Mutating an antibody Fv against glutaredoxin

The target was a glutaredoxin from Actinomycetota: MSRIQMYTTRWCGYCVRAKALLDSKGLAYEEIHLDDDPAFRQKLFDLTGGWTVPQILIDDRPIGGYTELWRLDREGRLDELLAA

The starting Fv, numbered sequentially along each chain, was: VH: QVQLVQSGAEVKKPGSSVKVSCKASGGTLNNNYVSWVRQAPGQGLEYLGEVKIAVGAPNYNKKFKGRVTITADKSTSTAYMELSSLRSEDTAVYYCARHSSTKKKEQPYEYYWGQGTMVTVSS VL: DVVMTQSPLSLPVTLGQPASISCRSSQSLKELFGVIFLNWFQQRPGQSPRRLIYKVSNRDSGVPDRFSGSGSGTDFTLKISRVEAEDVGVYYCMQLQQDPDTFGQGTKLEIK

A model of the two together, with the target as the first chain:
């Protein structure tokens, strides 16, 4: 089971960018597609605290979406979280 | 050791555009962010935007959205900043700054600035 | 935008004496997984900026231990325990917690 989980839908530009970021670092992740779940927005909010995709979790902790992943990565915090 | 080398000084007319290059040598840009910051003569620093080379999608300061285009060429380890519709207020030294998102052994995350590119906008 | 306000803007200091530069943000810089993204830069005359401090209090590689950073919320401080001649220049704080990244106006450190 990957330490990183990402909730996504099809046709999501920020999801593509978030995956590209993780791929660029060689980081494995589990992608959870929400395209066919009619209740996915409430489920997403209940699980992550966010209403939009992508939503990313590290060790079951929600970190937010692409913008938050970018900030954590930019200053090396992502590597620090994963080293723990 | 990674060095950032920027393209040379430019003199531009109002209404034109300028494209500044920033090339890394001695390494790869795969885990690098390249930020663009400018400094008008005698003034402070102003952030324009950045790009992570491997992702290719930039993040812009909204003040410059629509006039600034930041791109990267992974194969040449070069980042570019293009500023359009130039005005005299755009006269500044333009810096690129590179920082790694991956910690090297026993060193903090690297953060390096290019030498700066003077862009002068005058009629 | 988060406005970063530095004080003082001009700081004449006697060699060997301590110096302190304040940086105040217009909004509290909320921790992101235990980290506040607040950096300090030094720009010596005629040179490109150099990062001194990242994440409030971490010295960058090659930065002398006479430099230290601290703070939280809206109030951040750069301290130099004993000013040396090479410390002359302009010092900037920068927040990168919220888009866009913003700098303080700069503090010019001079030897008096």
């Amino acid at each position: 089971m990957s330490r990183i989980q990402m909730y996504t839908t099809r046709w999501c530009g920020y999801c593509v960018r978030a995956k590209a970021l993780l791929d660029s670092k060689g980081l494995a992740y589990e992608e959870i597609h929400l395209d066919d779940d009619p209740a996915f927005r409430q489920k997403l909010f209940d699980l992550t605290g966010g209403w939009t995709v992508p939503q990313i979790l590290i060790d079951d902790r929600p970190i937010g979406g692409y913008t938050e992943l970018w900030r954590l990565d930019r200053e090396g915090r992502l590597d620090e979280l994963l080293a723990a | 050791q990674v060095q950032l080398v920027q393209s040379g000084a430019e003199v531009k007319k109002p209404g034109s555009s300028v494209k500044v290059s920033c090339k890394a040598s001695g390494g790869t840009l795969n885990n690098n962010y390249v930020s663009w910051v400018r400094q008008a003569p005698g003034q402070g620093l102003e952030y324009l935007g950045e790009v992570k080379i491997a992702v290719g999608a930039p993040n812009y300061n909204k003040k410059f959205k629509g006039r600034v285009t930041i791109t990267a060429d992974k194969s040449t380890s070069t980042a570019y900043m293009e500023l359009s519709s130039l005005r005299s207020e755009d006269t500044a030294v333009y810096y690129c700054a590179r920082h790694s998102s991956t910690k090297k052994k026993e060193q903090p995350y690297e953060y390096y600035w290019g030498q700066g590119t003077m862009v002068t906008v005058s009629s | 935008d988060v406005v970063m306000t530095q004080s003082p803007l001009s700081l004449p200091v006697t060699l060997g004496q301590p110096a302190s530069i304040s940086c105040r943000s217009s909004q509290s810089l909320k921790e992101l997984f235990g980290v506040i993204f607040l950096n300090w830069f030094q720009q010596r005359p005629g040179q490109s900026p150099r990062r001194l401090i990242y994440k409030v209090s971490n010295r960058d590689s090659g930065v002398p231990d006479r430099f230290s950073g601290s703070g939280s919320g809206t109030d951040f401080t750069l301290k130099i325990s004993r000013v040396e001649a090479e410390d002359v220049g302009v010092y900037y704080c920068m927040q990168l917690q919220q888009d866009p990244d913003t700098f303080g106006q700069g503090t010019k450190l001079e030897i008096k």

All structures and binding effects here were computed rather than measured, so they may be mistaken.

Carrying heavy Y33G, E50D and A57Y, the binder was predicted to bind about as well as the start, which remained the current lead. Heavy G33 gave up the tyrosine's contacts with target W70, D73 and R74. The shorter heavy D50 still paired with target R74, and heavy Y57 lay against target R17. New hydrogen bonds, from heavy S35 to target R74 and light N39 to target E75, may have offset the missing ring.

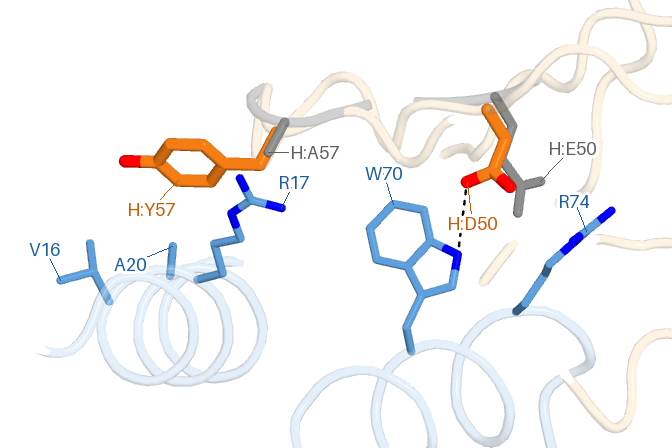
Heavy E50D and A57Y near target R17, W70 and R74, with old side chains gray, new ones orange and target residues blue. Each close-up shows one of several predicted models, with close polar atoms joined by dashes; the text follows the consensus of the predictions, so the two can differ.

When heavy A57I, S101R and Y109V were introduced, predicted binding was essentially unchanged, and they were not kept. Heavy R101 formed salt bridges with target D73 and D79 but sat near the positive target K25, so attraction and repulsion may have partly cancelled. Heavy I57 still touched target R17, while heavy V109 traded a hydrogen bond to the target G76 backbone for contact with target E75.

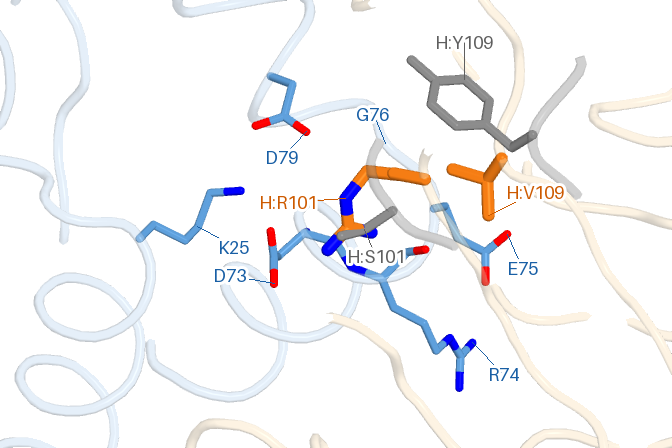
Heavy S101R and Y109V near target K25, D73, E75 and D79, with the old binder overlaid on the new pose.

The variant with heavy S101H, light F37R and light K55I fell far short of the current lead in predicted binding. It could not be placed reliably, leaving its contacts unknown. Light F37 had rested against target E75 and R77, and light K55 had paired with target E80, so repulsion from that arginine and a lost salt bridge were plausible causes.

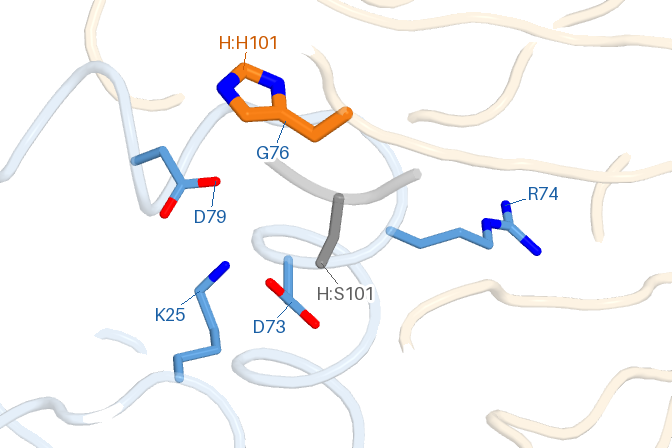
Heavy S101H with target K25, D73, R74 and D79.

Modelled binding after heavy Y33V, heavy Y109F and light F33L was weaker. Heavy V33 no longer held target W70, D73 or R74, and heavy F109 lacked the hydroxyl that had bonded to the target G76 backbone. Light L33 still covered the greasy patch around target I63, L72 and L81, making the heavy-chain losses the likelier explanation.

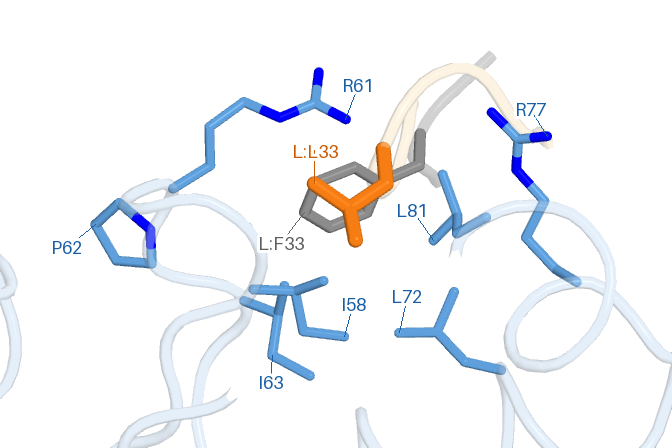
Light F33L among target I58, R61, I63, L72 and L81.

With heavy V55I alone, the binder improved in predicted binding and became the current lead. This CDR-H2 position sat against target A20 and L21 before and after, and the extra carbon probably filled that hydrophobic helix surface better. Nearby, heavy K52 gained contact with target L21 and no longer crowded the like-charged target K25, while heavy T102 found a hydrogen bond to target D79.

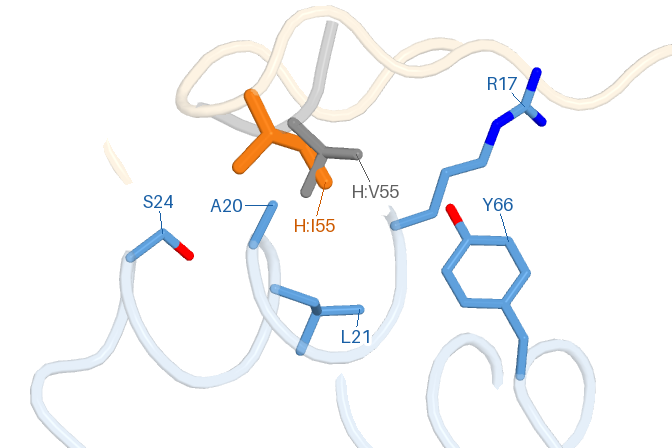
Heavy V55I beside target A20, L21 and S24.

When heavy K52R, heavy S101T and light V35L went into that lead, computed binding weakened. Heavy R52 kept the salt bridge to target D73 but brought positive charge close to target K25 again. Heavy T101 and light L35 kept their predecessors' partners, while light F37 lost contact with target R77. Repulsion may have contributed, although the arginine was never tested alone.

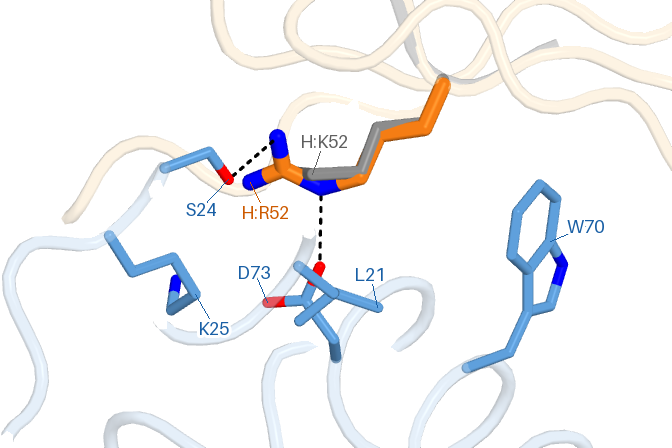
Heavy K52R near target S24, K25, W70 and D73.

The light Q98L variant's predicted binding paralleled the current lead, which stayed in place. Glutamine and leucine both only grazed target R71, so this CDR-L3 side chain seemed to have little to grip.

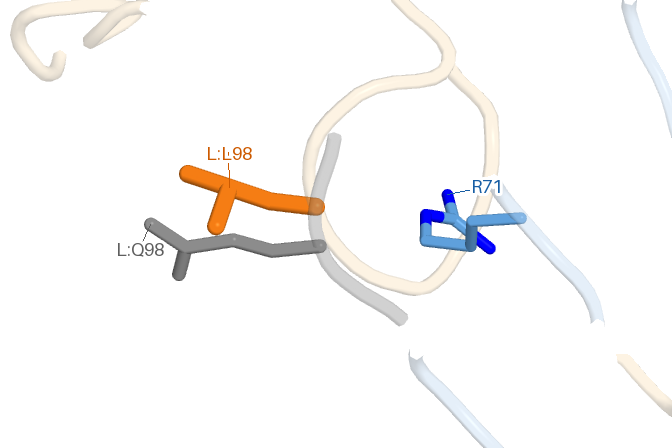
Light Q98L beside target R71.

Binding after heavy Y33W, heavy N59L and light D101W was predicted to be weaker. Heavy W33 covered the same residues as tyrosine but lost the hydrogen bond to target D73. Light W101 touched target R74 without the aspartate's salt bridge, and heavy L59 stayed against target W70. Hydrophobic bulk was apparently a poor substitute for polar partners at these charged residues.

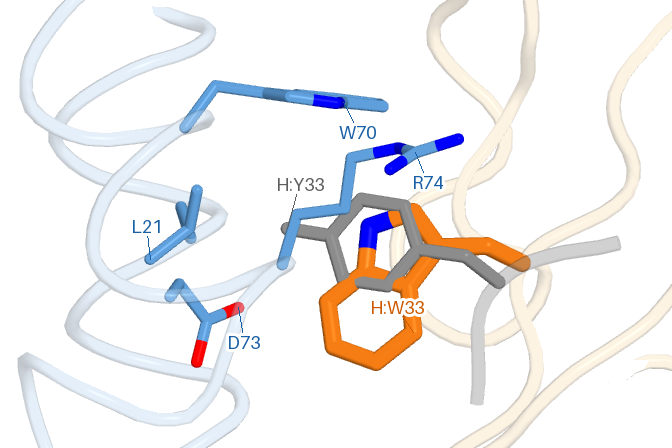
Heavy Y33W against target W70, D73 and R74.

Carrying heavy Y33Q, heavy Y111H and light V35W, the binder was impaired in modelled binding. Heavy Q33 preserved the hydrogen bond to target D73 but lost the ring's packing, and heavy H111 merely brushed target E75. Light W35 spread across target R77, E80 and L81, while its neighbor light F33 lost a backbone hydrogen bond to target R77. Either the missing ring or a disturbed CDR-L1 could have been responsible.

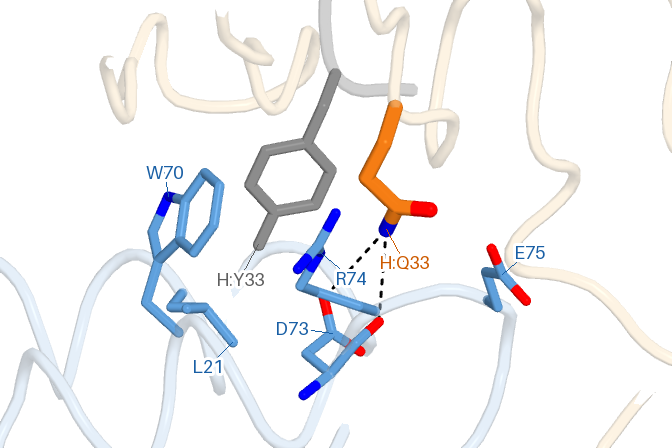
Heavy Y33Q near target W70, D73 and R74.

Introducing heavy S101G left predicted binding essentially unchanged, and serine was retained. Glycine scarcely reached target D73 and R74, where serine had rested, suggesting that this CDR-H3 contact contributed little.

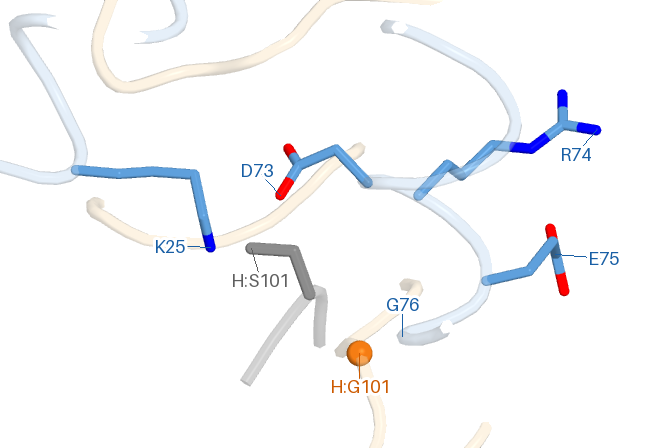
Heavy S101G near target K25, D73 and R74.

The variant with heavy Y33T, light F33Y and light Q97G underperformed the current lead in computed binding. Light Y33 added a hydrogen bond to the target P62 backbone, and the light G97 backbone bonded to target R71. Heavy T33, however, made no lasting contact, and losing the tyrosine's hold on target W70, D73 and R74 probably outweighed those gains.

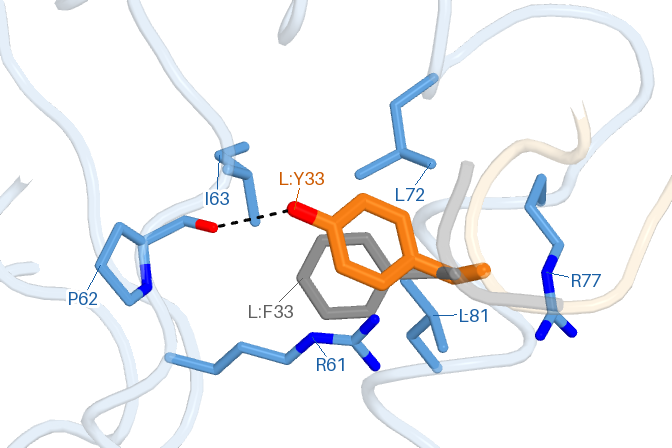
Light F33Y among target R61, P62, I63 and L72.

Predicted binding after light F33A, L96A and Q98L was stronger, and this variant became the current lead. Light A33 let go of target R61 and I63 but kept target L72 and L81, along with its backbone bond to target R77. Light A96 stopped packing against target R74, while its backbone bonded to both target R71 and R74. Light L32 also reached target E68, and heavy Y109 bonded to target E80. Smaller side chains may have let the loops settle better. Light L98 remained peripheral and had been neutral alone, which pointed toward the alanines without separating them.

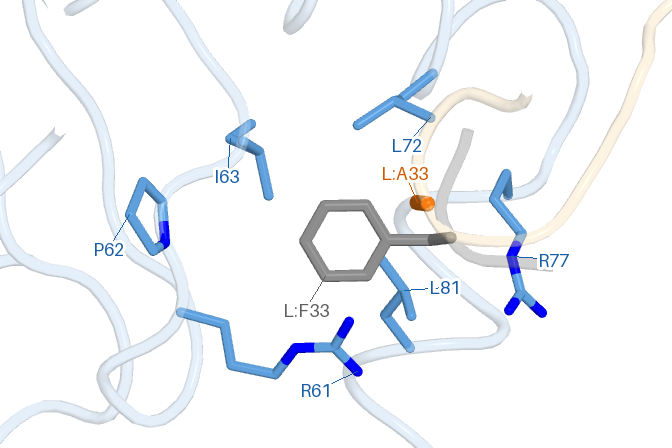
Light F33A near target I63, L72, R77 and L81.

Carrying heavy Y33G, light V35Y and light D101R, the binder was severely impaired in predicted binding. No dependable bound structure emerged, so any explanation was tentative. Glycine removed the ring that had covered target W70, D73 and R74, and light R101 reversed a charge that had paired with target R74. The effect of enlarging light V35, beside target R77, was unclear.

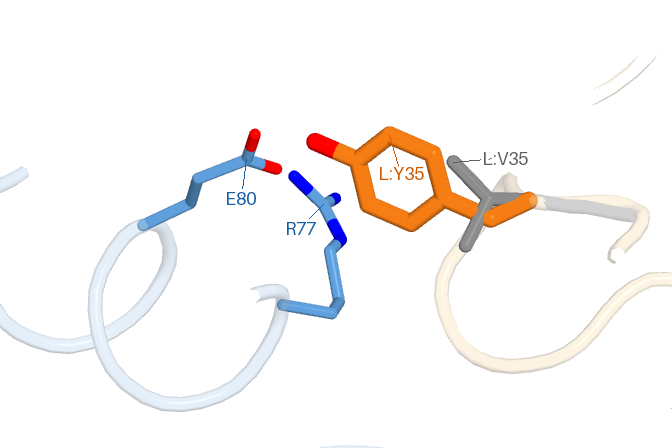
Light V35Y near target R77 and E80, with the variant overlaid on the earlier design's pose.

When heavy K105D was introduced, modelled binding stayed about the same, and the mutation was dropped. Neither lysine nor aspartate made a persistent contact from this CDR-H3 position, which probably explained why reversing the charge mattered so little.

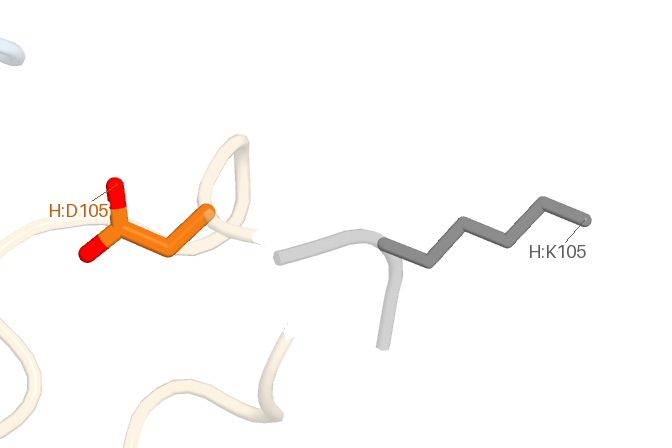
Heavy K105D, with the old binder overlaid on the new pose and no target residue close enough to draw.

The heavy A57I, P58A and Y109V variant outperformed the current lead in predicted binding and replaced it. Heavy I57 spanned target R17 and W70, where alanine had reached only the tryptophan. The heavy A58 backbone, freed from proline's ring, bonded to target R17, and heavy N59 gained packing and a hydrogen bond with target Y66. Heavy V109 exchanged target G76 and E80 for E75. Heavy A57I and Y109V had earlier brought no gain alongside heavy S101R, so the benefit may have depended on heavy P58A, on omitting that arginine, or on the mutations adopted since.

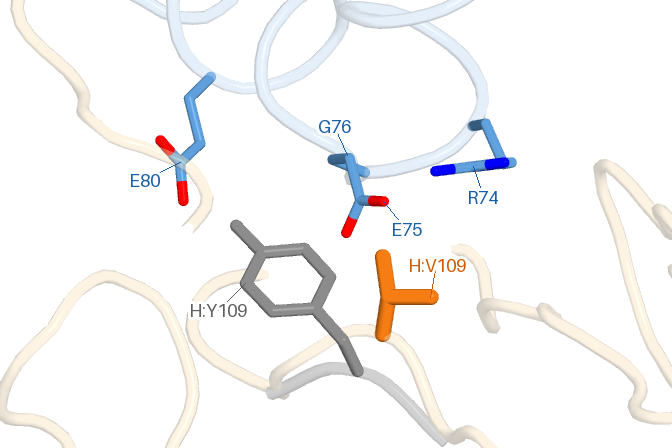
Heavy Y109V near target E75, G76 and E80.

Binding after heavy I57L, heavy N59D and light A96T was computed to be weaker. Heavy L57 lost target W70, heavy D59 lost target Y66, and the heavy A58 bond to target R17 disappeared. Light T96 added contact with target R74 and a hydrogen bond to target E75, apparently too little to compensate for loosening CDR-H2.

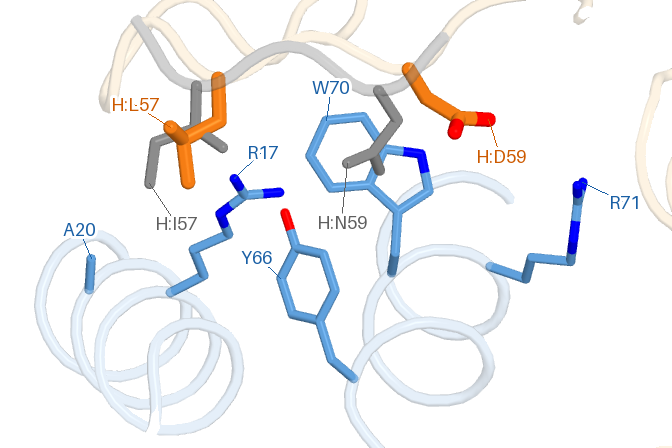
Heavy I57L and N59D near target R17, Y66 and W70.

With heavy I55L, light L32I and light A33L, the binder lost ground in predicted binding. Heavy L55 kept target A20 and L21 and added S24, but heavy K52 slipped off target L21. Light I32 retained target L72 while losing E68 and R71, and light L33 reached target R61 and I63 at the expense of L72. All the swaps stayed hydrophobic, so side-chain shape seemed the likely issue.

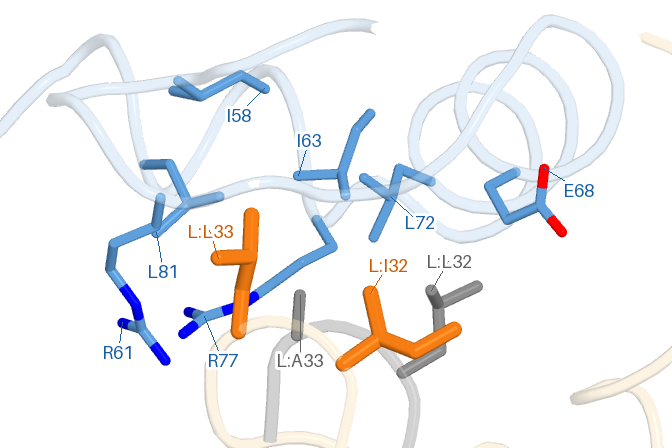
Light A33L and L32I among target R61, I63, E68, L72 and L81.

The best design overall carried heavy V55I, A57I, P58A and Y109V with light F33A, L96A and Q98L, and was predicted to bind far better than the start. Its sequence was: VH: QVQLVQSGAEVKKPGSSVKVSCKASGGTLNNNYVSWVRQAPGQGLEYLGEVKIAIGIANYNKKFKGRVTITADKSTSTAYMELSSLRSEDTAVYYCARHSSTKKKEQPVEYYWGQGTMVTVSS VL: DVVMTQSPLSLPVTLGQPASISCRSSQSLKELAGVIFLNWFQQRPGQSPRRLIYKVSNRDSGVPDRFSGSGSGTDFTLKISRVEAEDVGVYYCMQAQLDPDTFGQGTKLEIK

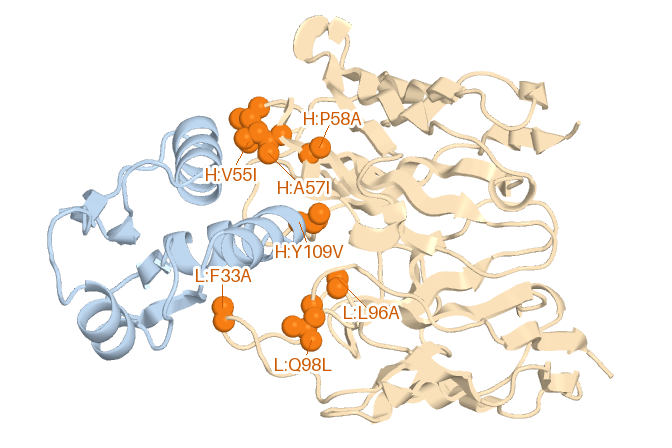
The whole final complex, with the target pale blue, the binder pale orange and side chains that differ from the start as orange spheres.

The predictions favored a binder that met target W70, D73 and R74 with both packing and polar partners: tyrosine at heavy 33, lysine at heavy 52, and acidic residues at heavy 50 and light 101. Salt bridges from light D99 to target R71 and light K55 to target E80 flanked that center, with light F37 lying against target E75 and R77. In CDR-H2, the preferred combination was isoleucine at heavy 55 against target A20 and L21, isoleucine and alanine at heavy 57 and 58 by target R17, and asparagine at heavy 59 facing target Y66. The light chain did best with leucine at 32 and small residues at 33 and 96. Of the adopted mutations, only heavy V55I showed a predicted gain by itself.

The predictions argued against removing the light D101 charge, adding positive charge beside the target's arginines, and treating leucine and isoleucine as interchangeable. Replacing heavy Y33 accompanied weaker predicted binding in every case but one, where other changes may have compensated. These warnings all came from combined mutations, so they applied less firmly to any single position.